# Fitting an antibody to a Lysinibacillus DUF4183 protein

How do you grip a surface made mostly of loops, where charged side chains sit among greasy ones and glycines leave the backbone exposed? A binder must cover the nonpolar patches without stranding polar groups away from water. That is the problem posed by this site on a DUF4183 domain-containing protein from Lysinibacillus.

Target sequence: MSIINHQSNLSKPFLSIPELNKNEQTLFKIPKKATIFEYYSVSDGYKKIFTNNDSLSGYGEQKIQDTENVSLYNLFINGVLQPSATYKIEDEKLILTTDDVPIKGSPIILQMILI

Starting antibody Fv: VH: EVQLQESGPSLVKPSQTLSLTCSVTGDSDYANAASWIRKFPGNKLEYMGYIDGNGRIYYHPSLKSRISITRDTSKNQHYLQLSSVTTEDTATYYCANGILEYWGEGTLVTVSA VL: DIVLTQSPATLSVTPGDSVSLSCRASQSVDFYLHWYQQKSHESPRLLIKYIPTLESGIPSRFSGSGSGTDFTLSINSVETEDFGMYFCQQDLEDPDTFGGGTKLEIK

Predicted starting complex, target first:
Amino acid sequence: MSIINHQSNLSKPFLSIPELNKNEQTLFKIPKKATIFEYYSVSDGYKKIFTNNDSLSGYGEQKIQDTENVSLYNLFINGVLQPSATYKIEDEKLILTTDDVPIKGSPIILQMILI
Amino acid sequence: EVQLQESGPSLVKPSQTLSLTCSVTGDSDYANAASWIRKFPGNKLEYMGYIDGNGRIYYHPSLKSRISITRDTSKNQHYLQLSSVTTEDTATYYCANGILEYWGEGTLVTVSA
Amino acid sequence: DIVLTQSPATLSVTPGDSVSLSCRASQSVDFYLHWYQQKSHESPRLLIKYIPTLESGIPSRFSGSGSGTDFTLSINSVETEDFGMYFCQQDLEDPDTFGGGTKLEIK
Repeated sequence: MSIINHQSNLSKPFLSIPELNKNEQTLFKIPKKATIFEYYSVSDGYKKIFTNNDSLSGYGEQKIQDTENVSLYNLFINGVLQPSATYKIEDEKLILTTDDVPIKGSPIILQMILI
Repeated sequence: EVQLQESGPSLVKPSQTLSLTCSVTGDSDYANAASWIRKFPGNKLEYMGYIDGNGRIYYHPSLKSRISITRDTSKNQHYLQLSSVTTEDTATYYCANGILEYWGEGTLVTVSA
Repeated sequence: DIVLTQSPATLSVTPGDSVSLSCRASQSVDFYLHWYQQKSHESPRLLIKYIPTLESGIPSRFSGSGSGTDFTLSINSVETEDFGMYFCQQDLEDPDTFGGGTKLEIK
């Protein structure tokens, strides 16, 4: 059972623009066994490396899990999903690879989806 | 570990420009951004402004006409200039990083004729 | 500007007492509220960042609570090293602002 397989076998495209082979949502079932952990932090306006010590308490999940334990990452900065090429996860660290630093006060949310 | 140190004159005459330097050592990743804060007699803290890691600058509106915050990333230094000072600018001046986790020792600046 | 009002202005306690310090914002600051300690002749020290998150290296007897406009710094079993000034600060909206402080002193 896999959440990630929906793009490899689409056959009924009613994609709105810009589209994709995803308009046939009845052919894609969301797996019921995905576990989601979320790491929350806030940008200070100068650093690009976020560690477990930068996590906000009160959400229960204060650990960044490495790639070997996670099927999929989604990174949101100020509510905007980031392309995977703009960051990497190593040694329990979220490392932004862009030239720019997120604006001070921007929420940083890393979703870790395990299947 | 990050260390910050303010330097500059401790006495400035009214109408002159106050110039302070913040030197950052220990971790160069923290050298690209700095905040300036001052503490008045009577324990009132005022956030004066900052320069972030992208070089964006914010000034407190009450100071906007008189303040300049700049940096020299090759020297890991940040600079505060406050022009046209009055005795009301007498305070302890601090530089700090990030969400103010790391503070300099502070330097008392007295504005007096 | 967001005004932060701290109360009481002075709090006199005996070591071992538990205390709560109040910070009230003039409008919601969500969780963008921070607490600092400043002892005599020292620089401010960050205790709580983005309520309720405890800064690394700060003793667990300190805790922060609240959201929106009403916030509390609690010290469970005050130690002699805890006496000094305590400030709250918001950084949700520019300009960043500080509360007027609460002095924690020995009774």

HC and LC mark the antibody's heavy and light chains, each numbered sequentially. Every structure here is computed, and every binding outcome is calculated from those structures rather than measured. Each trial mutates the incumbent, the best design so far, and is judged against it.

## Trial 1: LC Tyr50Glu

Q: Would LC Tyr50Glu be a predicted gain or loss for binding?

A: A large loss. In CDR-L2, the tyrosine rests against target Val42 and Leu56, while the mutant cannot be placed reliably. A carboxylate probably makes a poor cover for this greasy patch.

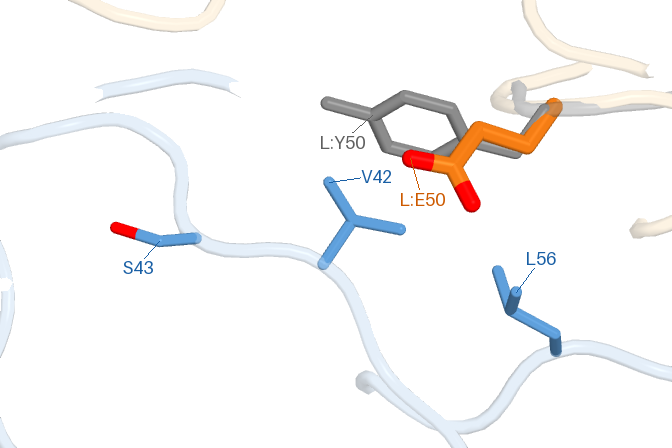
LC Tyr50Glu overlaid on the earlier pose, with the old side chain gray, the new one orange, and target Val42, Ser43 and Leu56 blue. The close-ups each come from a single predicted structure, whose polar contacts are dashed; the text goes by what most predictions agree on, which may be fewer bonds.

## Trial 2: LC Asp91Val

Q: Is LC Asp91Val predicted to gain affinity?

A: No, predicted affinity is about unchanged. This CDR-L3 aspartate only grazes target Lys104, and valine finds no lasting contact, so the charge seems dispensable.

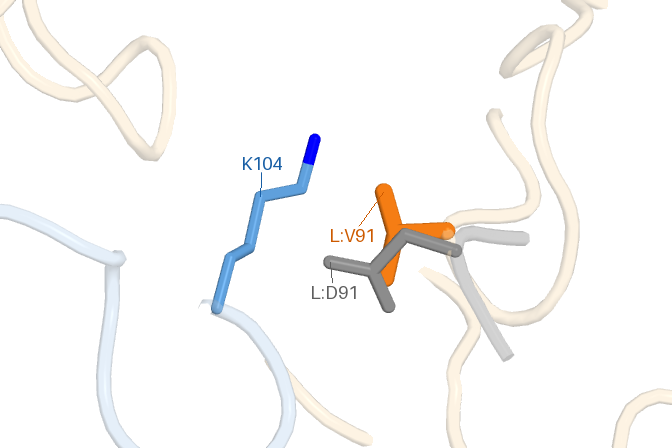
LC Asp91Val with target Lys104.

## Trial 3: HC Asn54Leu, LC Tyr50Trp, LC Thr53Asp

Q: Do these mutations compromise modelled recognition of the target?

A: Yes, severely. HC Asn54 in CDR-H2 and LC Thr53 in CDR-L2 originally hydrogen-bond to the backbone of target Val101 and Ser57, respectively. Leucine's side chain cannot make such bonds, and tryptophan may crowd the patch under LC Tyr50. With no trustworthy pose, the cause stays uncertain.

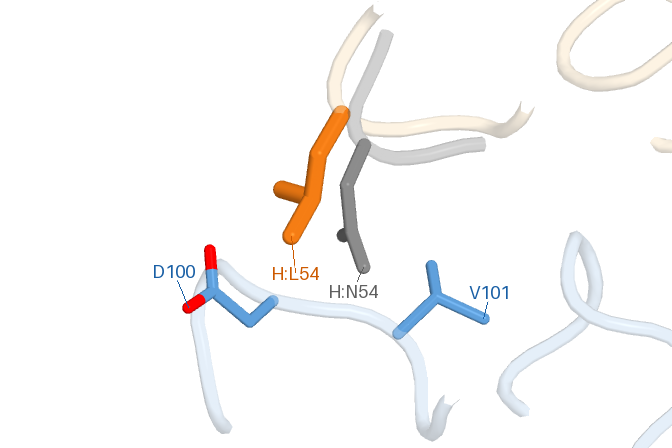
HC Asn54Leu overlaid on the earlier pose, near target Asp100 and Val101.

## Trial 4: HC Gly53Asn, HC Arg56Leu, LC Tyr32Leu

Q: Would this set be a computed gain or loss for binding?

A: A large loss. In the incumbent, HC Gly53 pairs backbones with target Gly45, HC Arg56 leans on target Ile103, and LC Tyr32 hydrogen-bonds to target Gly105's backbone. The mutant's position is unresolved, and no single change can be blamed.

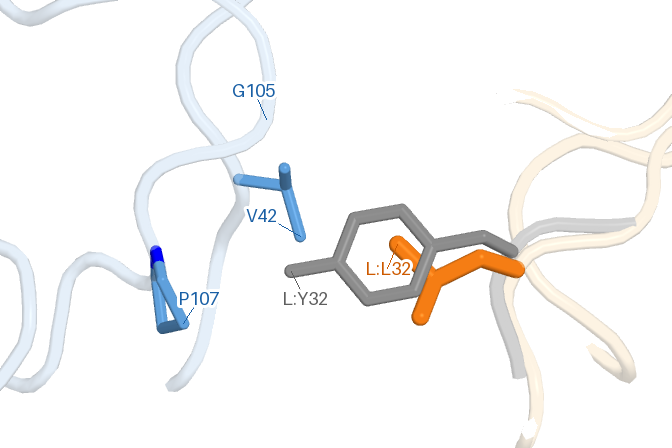
LC Tyr32Leu overlaid on the earlier pose, near target Val42, Gly105 and Pro107.

## Trial 5: HC Gly98Asn, LC Tyr32Met, LC Pro52Gly

Q: Is this combination expected to raise affinity?

A: No, predicted affinity falls, and no dependable pose emerges. HC Gly98 only skims target Asp44 and Tyr46, as LC Pro52 does target Ser57. Losing LC Tyr32's hydroxyl may matter, although the mutations cannot be separated.

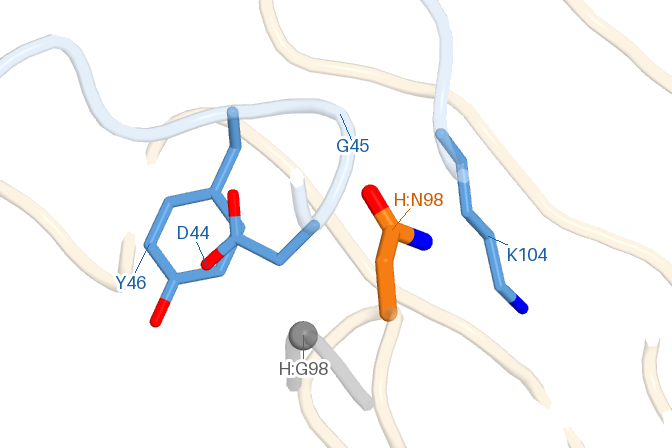
HC Gly98Asn with target Asp44, Gly45, Tyr46 and Lys104.

## Trial 6: LC Tyr32Arg

Q: Does LC Tyr32Arg compromise predicted recognition?

A: No, it is essentially unaffected. Arginine gives up the ring's packing against target Gly105 but keeps the hydrogen bond to its backbone. This CDR-L1 position seems to need a donor, which the leucine and methionine side chains lack.

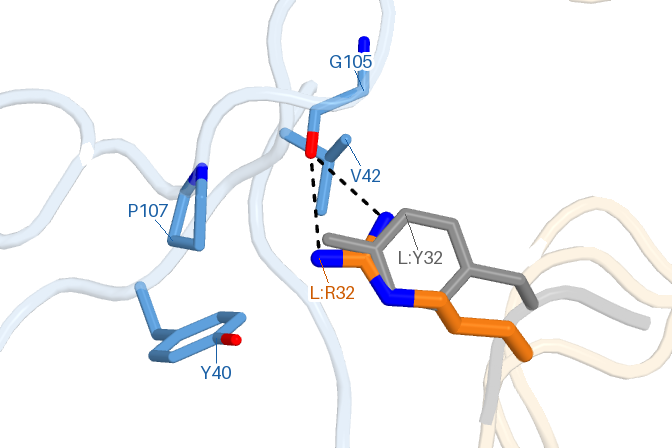
LC Tyr32Arg with target Tyr40, Val42, Gly105 and Pro107.

## Trial 7: HC Tyr30Met, HC Ala33Asn, HC Arg56His

Q: Would these mutations be a modelled gain or loss for binding?

A: A large loss. HC Tyr30 and Ala33 in CDR-H1 both nestle against target Tyr46, while HC Arg56 meets target Ile103. Disturbing the fit around the target's ring is a plausible cause, but the mutant has no reliable pose to inspect.

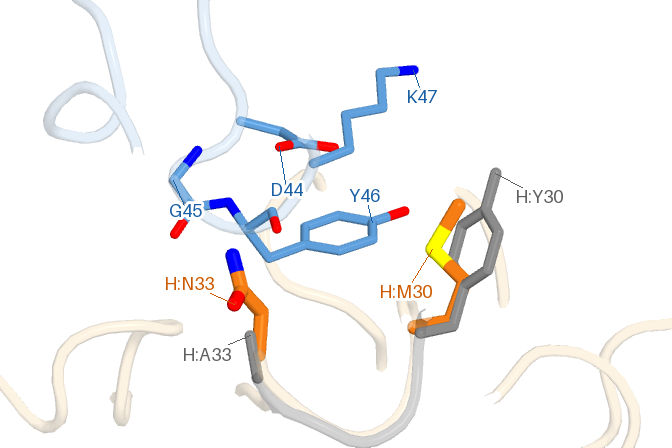
HC Ala33Asn and Tyr30Met overlaid on the earlier pose, near target Asp44, Gly45, Tyr46 and Lys47.

## Trial 8: HC Asp29Phe, HC Glu101Gln, LC Lys49Arg

Q: Is this set predicted to gain affinity?

A: No, predicted affinity drops sharply, leaving the pose uncertain. HC Asp29 and Glu101 merely brush target Tyr46 and Lys47, respectively, and framework LC Lys49 hydrogen-bonds to target Asn53's backbone. These modest contacts do not explain so large a drop.

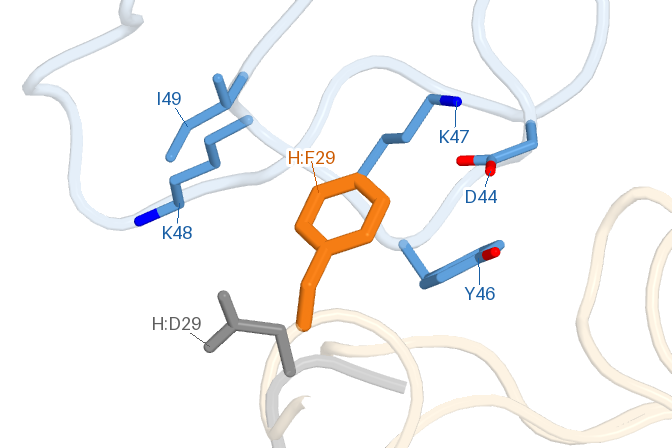
HC Asp29Phe overlaid on the earlier pose, near target Asp44, Tyr46, Lys47 and Lys48.

## Trial 9: HC Gly98Val, LC Asp30Ser, LC Asp96Glu

Q: Do these mutations compromise computed recognition?

A: No, predicted recognition improves, and this becomes the incumbent. Where glycine hardly engaged, HC Val98 in CDR-H3 lies against target Lys104 and hydrogen-bonds to it through its own backbone. LC Glu96 preserves the salt bridge to that lysine, LC position 30 stays out of steady contact, and HC Tyr30 gains a hydrogen bond to target Tyr46. A snugger lysine pocket may explain the gain, though no mutation is isolated.

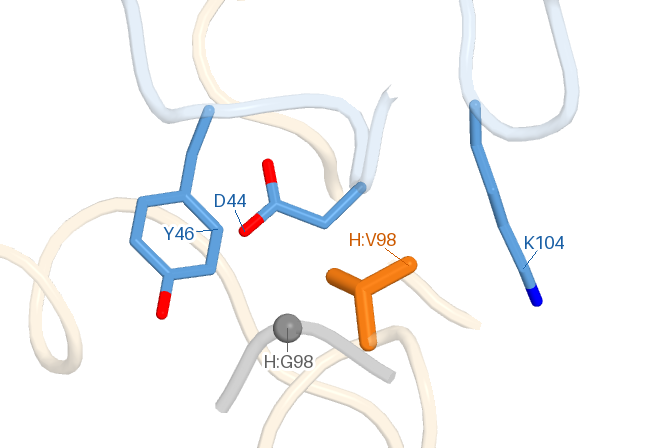
HC Gly98Val with target Asp44, Tyr46 and Lys104.

## Trial 10: HC Asp29Gln, HC Gly53Trp, HC Val98Tyr

Q: Would this trio be a predicted gain or loss for binding?

A: A large loss. HC Gln29 remains peripheral, and HC Tyr98 reaches target Gly45, Tyr46 and Lys104. But HC Trp53 forfeits the backbone pairing with target Gly45, while HC Tyr50 leaves target Lys104 and HC Asn54 loses its bond to target Val101. The added bulk may displace CDR-H2, outweighing even a new salt bridge from LC Asp91 to the lysine.

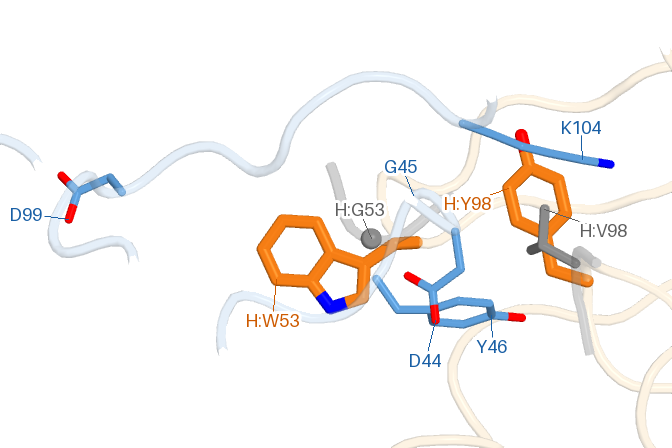
HC Val98Tyr and Gly53Trp with target Gly45, Tyr46, Asp99 and Lys104.

## Trial 11: LC Pro52Ile

Q: Is LC Pro52Ile expected to gain affinity?

A: Yes, predicted affinity improves, giving a new incumbent. Proline sits against target Ser57, whereas isoleucine reaches target Gly58 and Tyr59, and LC Tyr50 adds a backbone hydrogen bond with the latter. Better nonpolar coverage apparently outweighs the hydrogen bonds lost from HC Tyr30 to target Tyr46 and from LC Thr53 to target Ser57.

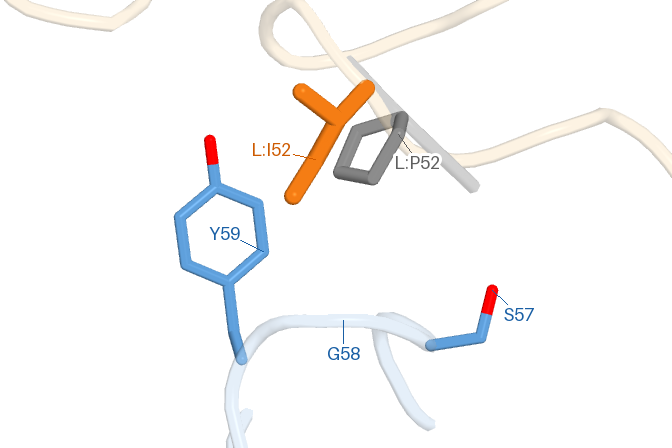
LC Pro52Ile with target Ser57, Gly58 and Tyr59.

## Trial 12: HC Asn32Ile, HC Val98Arg, LC Asp91Trp

Q: Does this combination compromise modelled recognition?

A: Yes, severely. HC Ile32 abandons asparagine's hydrogen bond and packing with target Tyr46. HC Arg98 brings positive charge close to target Lys104, probably repelling it. LC Trp91 adds contact with target Lys104 and Gly105, but several CDR-H2 contacts disappear.

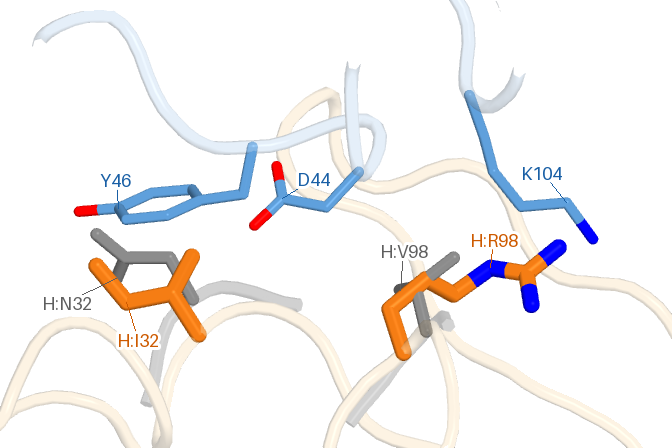
HC Val98Arg and Asn32Ile with target Asp44, Tyr46 and Lys104.

## Trial 13: HC Gly53Asp

Q: Would HC Gly53Asp be a computed gain or loss for binding?

A: A loss. Aspartate touches target Tyr46 but sacrifices the backbone bond to target Gly45, and HC Ala33, Tyr50 and Asp52 lose contacts too. Together with the asparagine and tryptophan trials, this suggests that the close approach needs glycine.

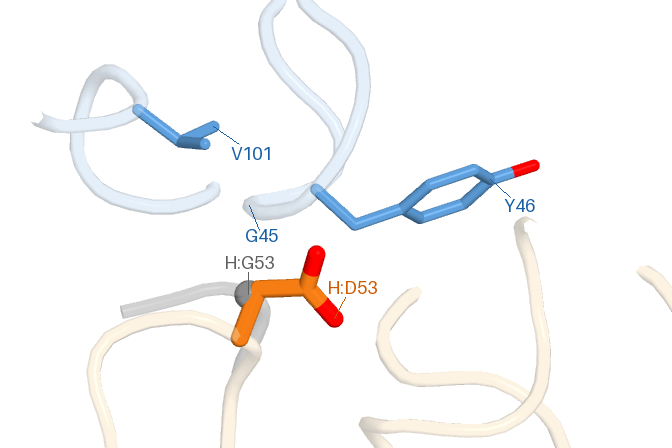
HC Gly53Asp with target Gly45, Tyr46 and Val101.

## Trial 14: LC Leu92Phe

Q: Is LC Leu92Phe predicted to gain affinity?

A: No, predicted affinity is about the same. Neither side chain at this CDR-L3 position steadily meets the target, so the ring presumably has nothing to grip.

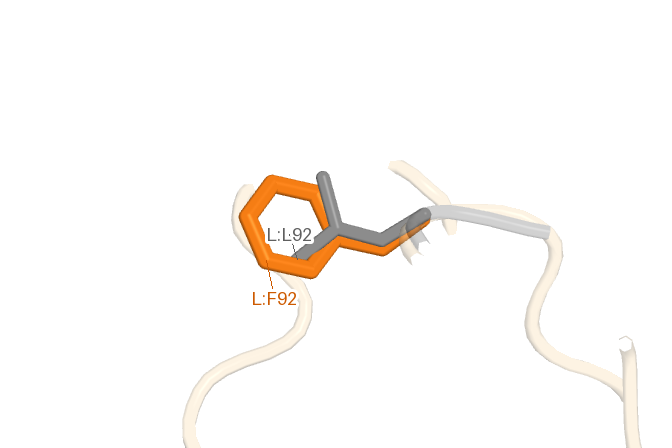
LC Leu92Phe, with no target residue close enough to draw.

## Trial 15: HC Asn54Glu, HC Arg56Met, HC Ile99Arg

Q: Do these mutations compromise predicted recognition?

A: Yes, it weakens. HC Arg99 keeps isoleucine's contact with target Asp44 and adds hydrogen bonds to the backbone of target Val42 and Ser43. However, HC Glu54 and Met56 both lose their predecessors' bonds to target Val101's backbone. Loosening CDR-H2 may cost more than the arginine supplies.

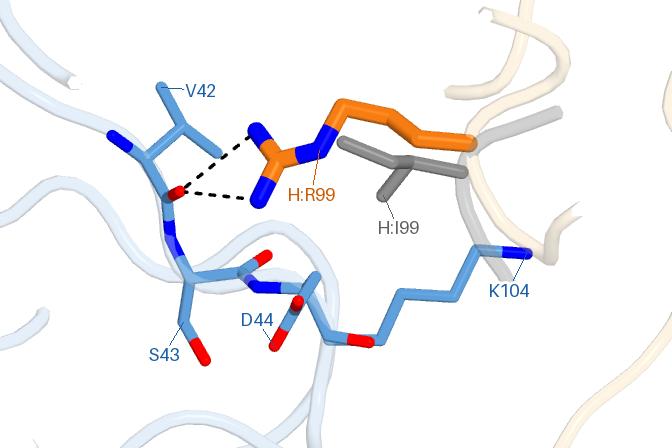
HC Ile99Arg with target Val42, Ser43, Asp44 and Lys104.

## Trial 16: HC Tyr30Phe, LC Asp91Ser, LC Glu93Gln

Q: Would this set be a modelled gain or loss for binding?

A: A gain, and it becomes the incumbent. HC Tyr30 has only glancing contact by now, whereas phenylalanine settles against target Tyr46. Neither new LC residue holds a contact, and HC Asp52 slips off target Gly45. Better ring packing may help, but so might removing negative charge.

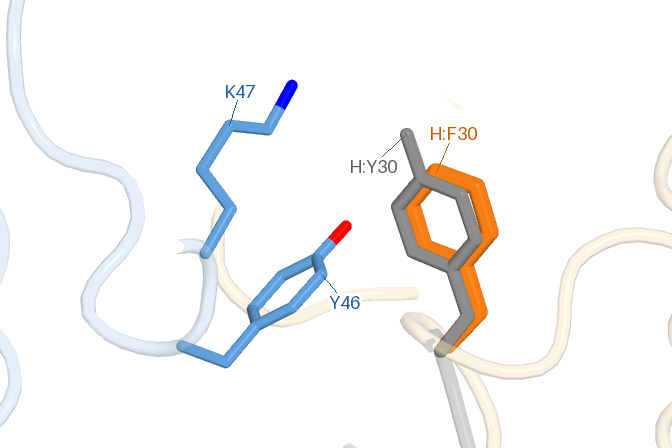
HC Tyr30Phe with target Tyr46 and Lys47.

## What this target wants

The best design carries HC Tyr30Phe and Gly98Val, plus LC Asp30Ser, Pro52Ile, Asp91Ser, Glu93Gln and Asp96Glu. Its interface is confidently modelled, and its predicted binding is far better than the starting antibody's.

Final sequence: VH: EVQLQESGPSLVKPSQTLSLTCSVTGDSDFANAASWIRKFPGNKLEYMGYIDGNGRIYYHPSLKSRISITRDTSKNQHYLQLSSVTTEDTATYYCANVILEYWGEGTLVTVSA VL: DIVLTQSPATLSVTPGDSVSLSCRASQSVSFYLHWYQQKSHESPRLLIKYIITLESGIPSRFSGSGSGTDFTLSINSVETEDFGMYFCQQSLQDPETFGGGTKLEIK

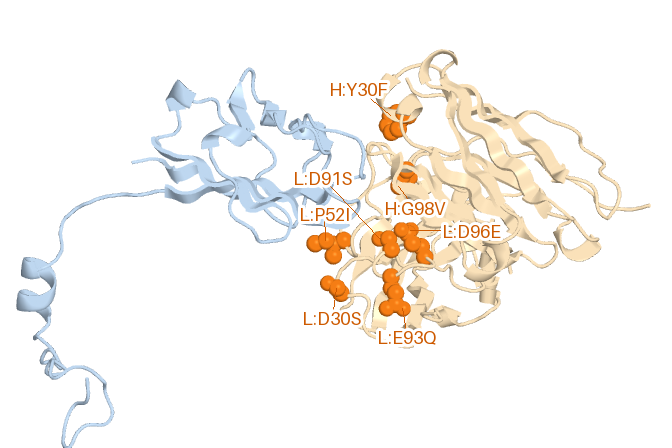
The final complex, with the target pale blue, the binder pale orange, and side chains that differ from the start as orange spheres.

The predictions favor enclosing target Lys104 with an acid at LC 96, a compact hydrophobe at HC 98, and HC Tyr47 and Tyr50. They favor HC Phe30 and a small HC Ala33 against target Tyr46. Across target Val42, Leu56 and Tyr59, they favor the rings of LC Phe31 and Tyr50, with a branched hydrophobe at LC 52.

Exposed target backbone is best met in these models by glycine at HC 53 and hydrogen-bonding side chains at HC 54, LC 32 and LC 53. The clearest changes to avoid are an acid at LC 50 and replacing HC Gly53. Bulk or positive charge at HC 98 also looks unfavorable, though that evidence comes only from combined mutations.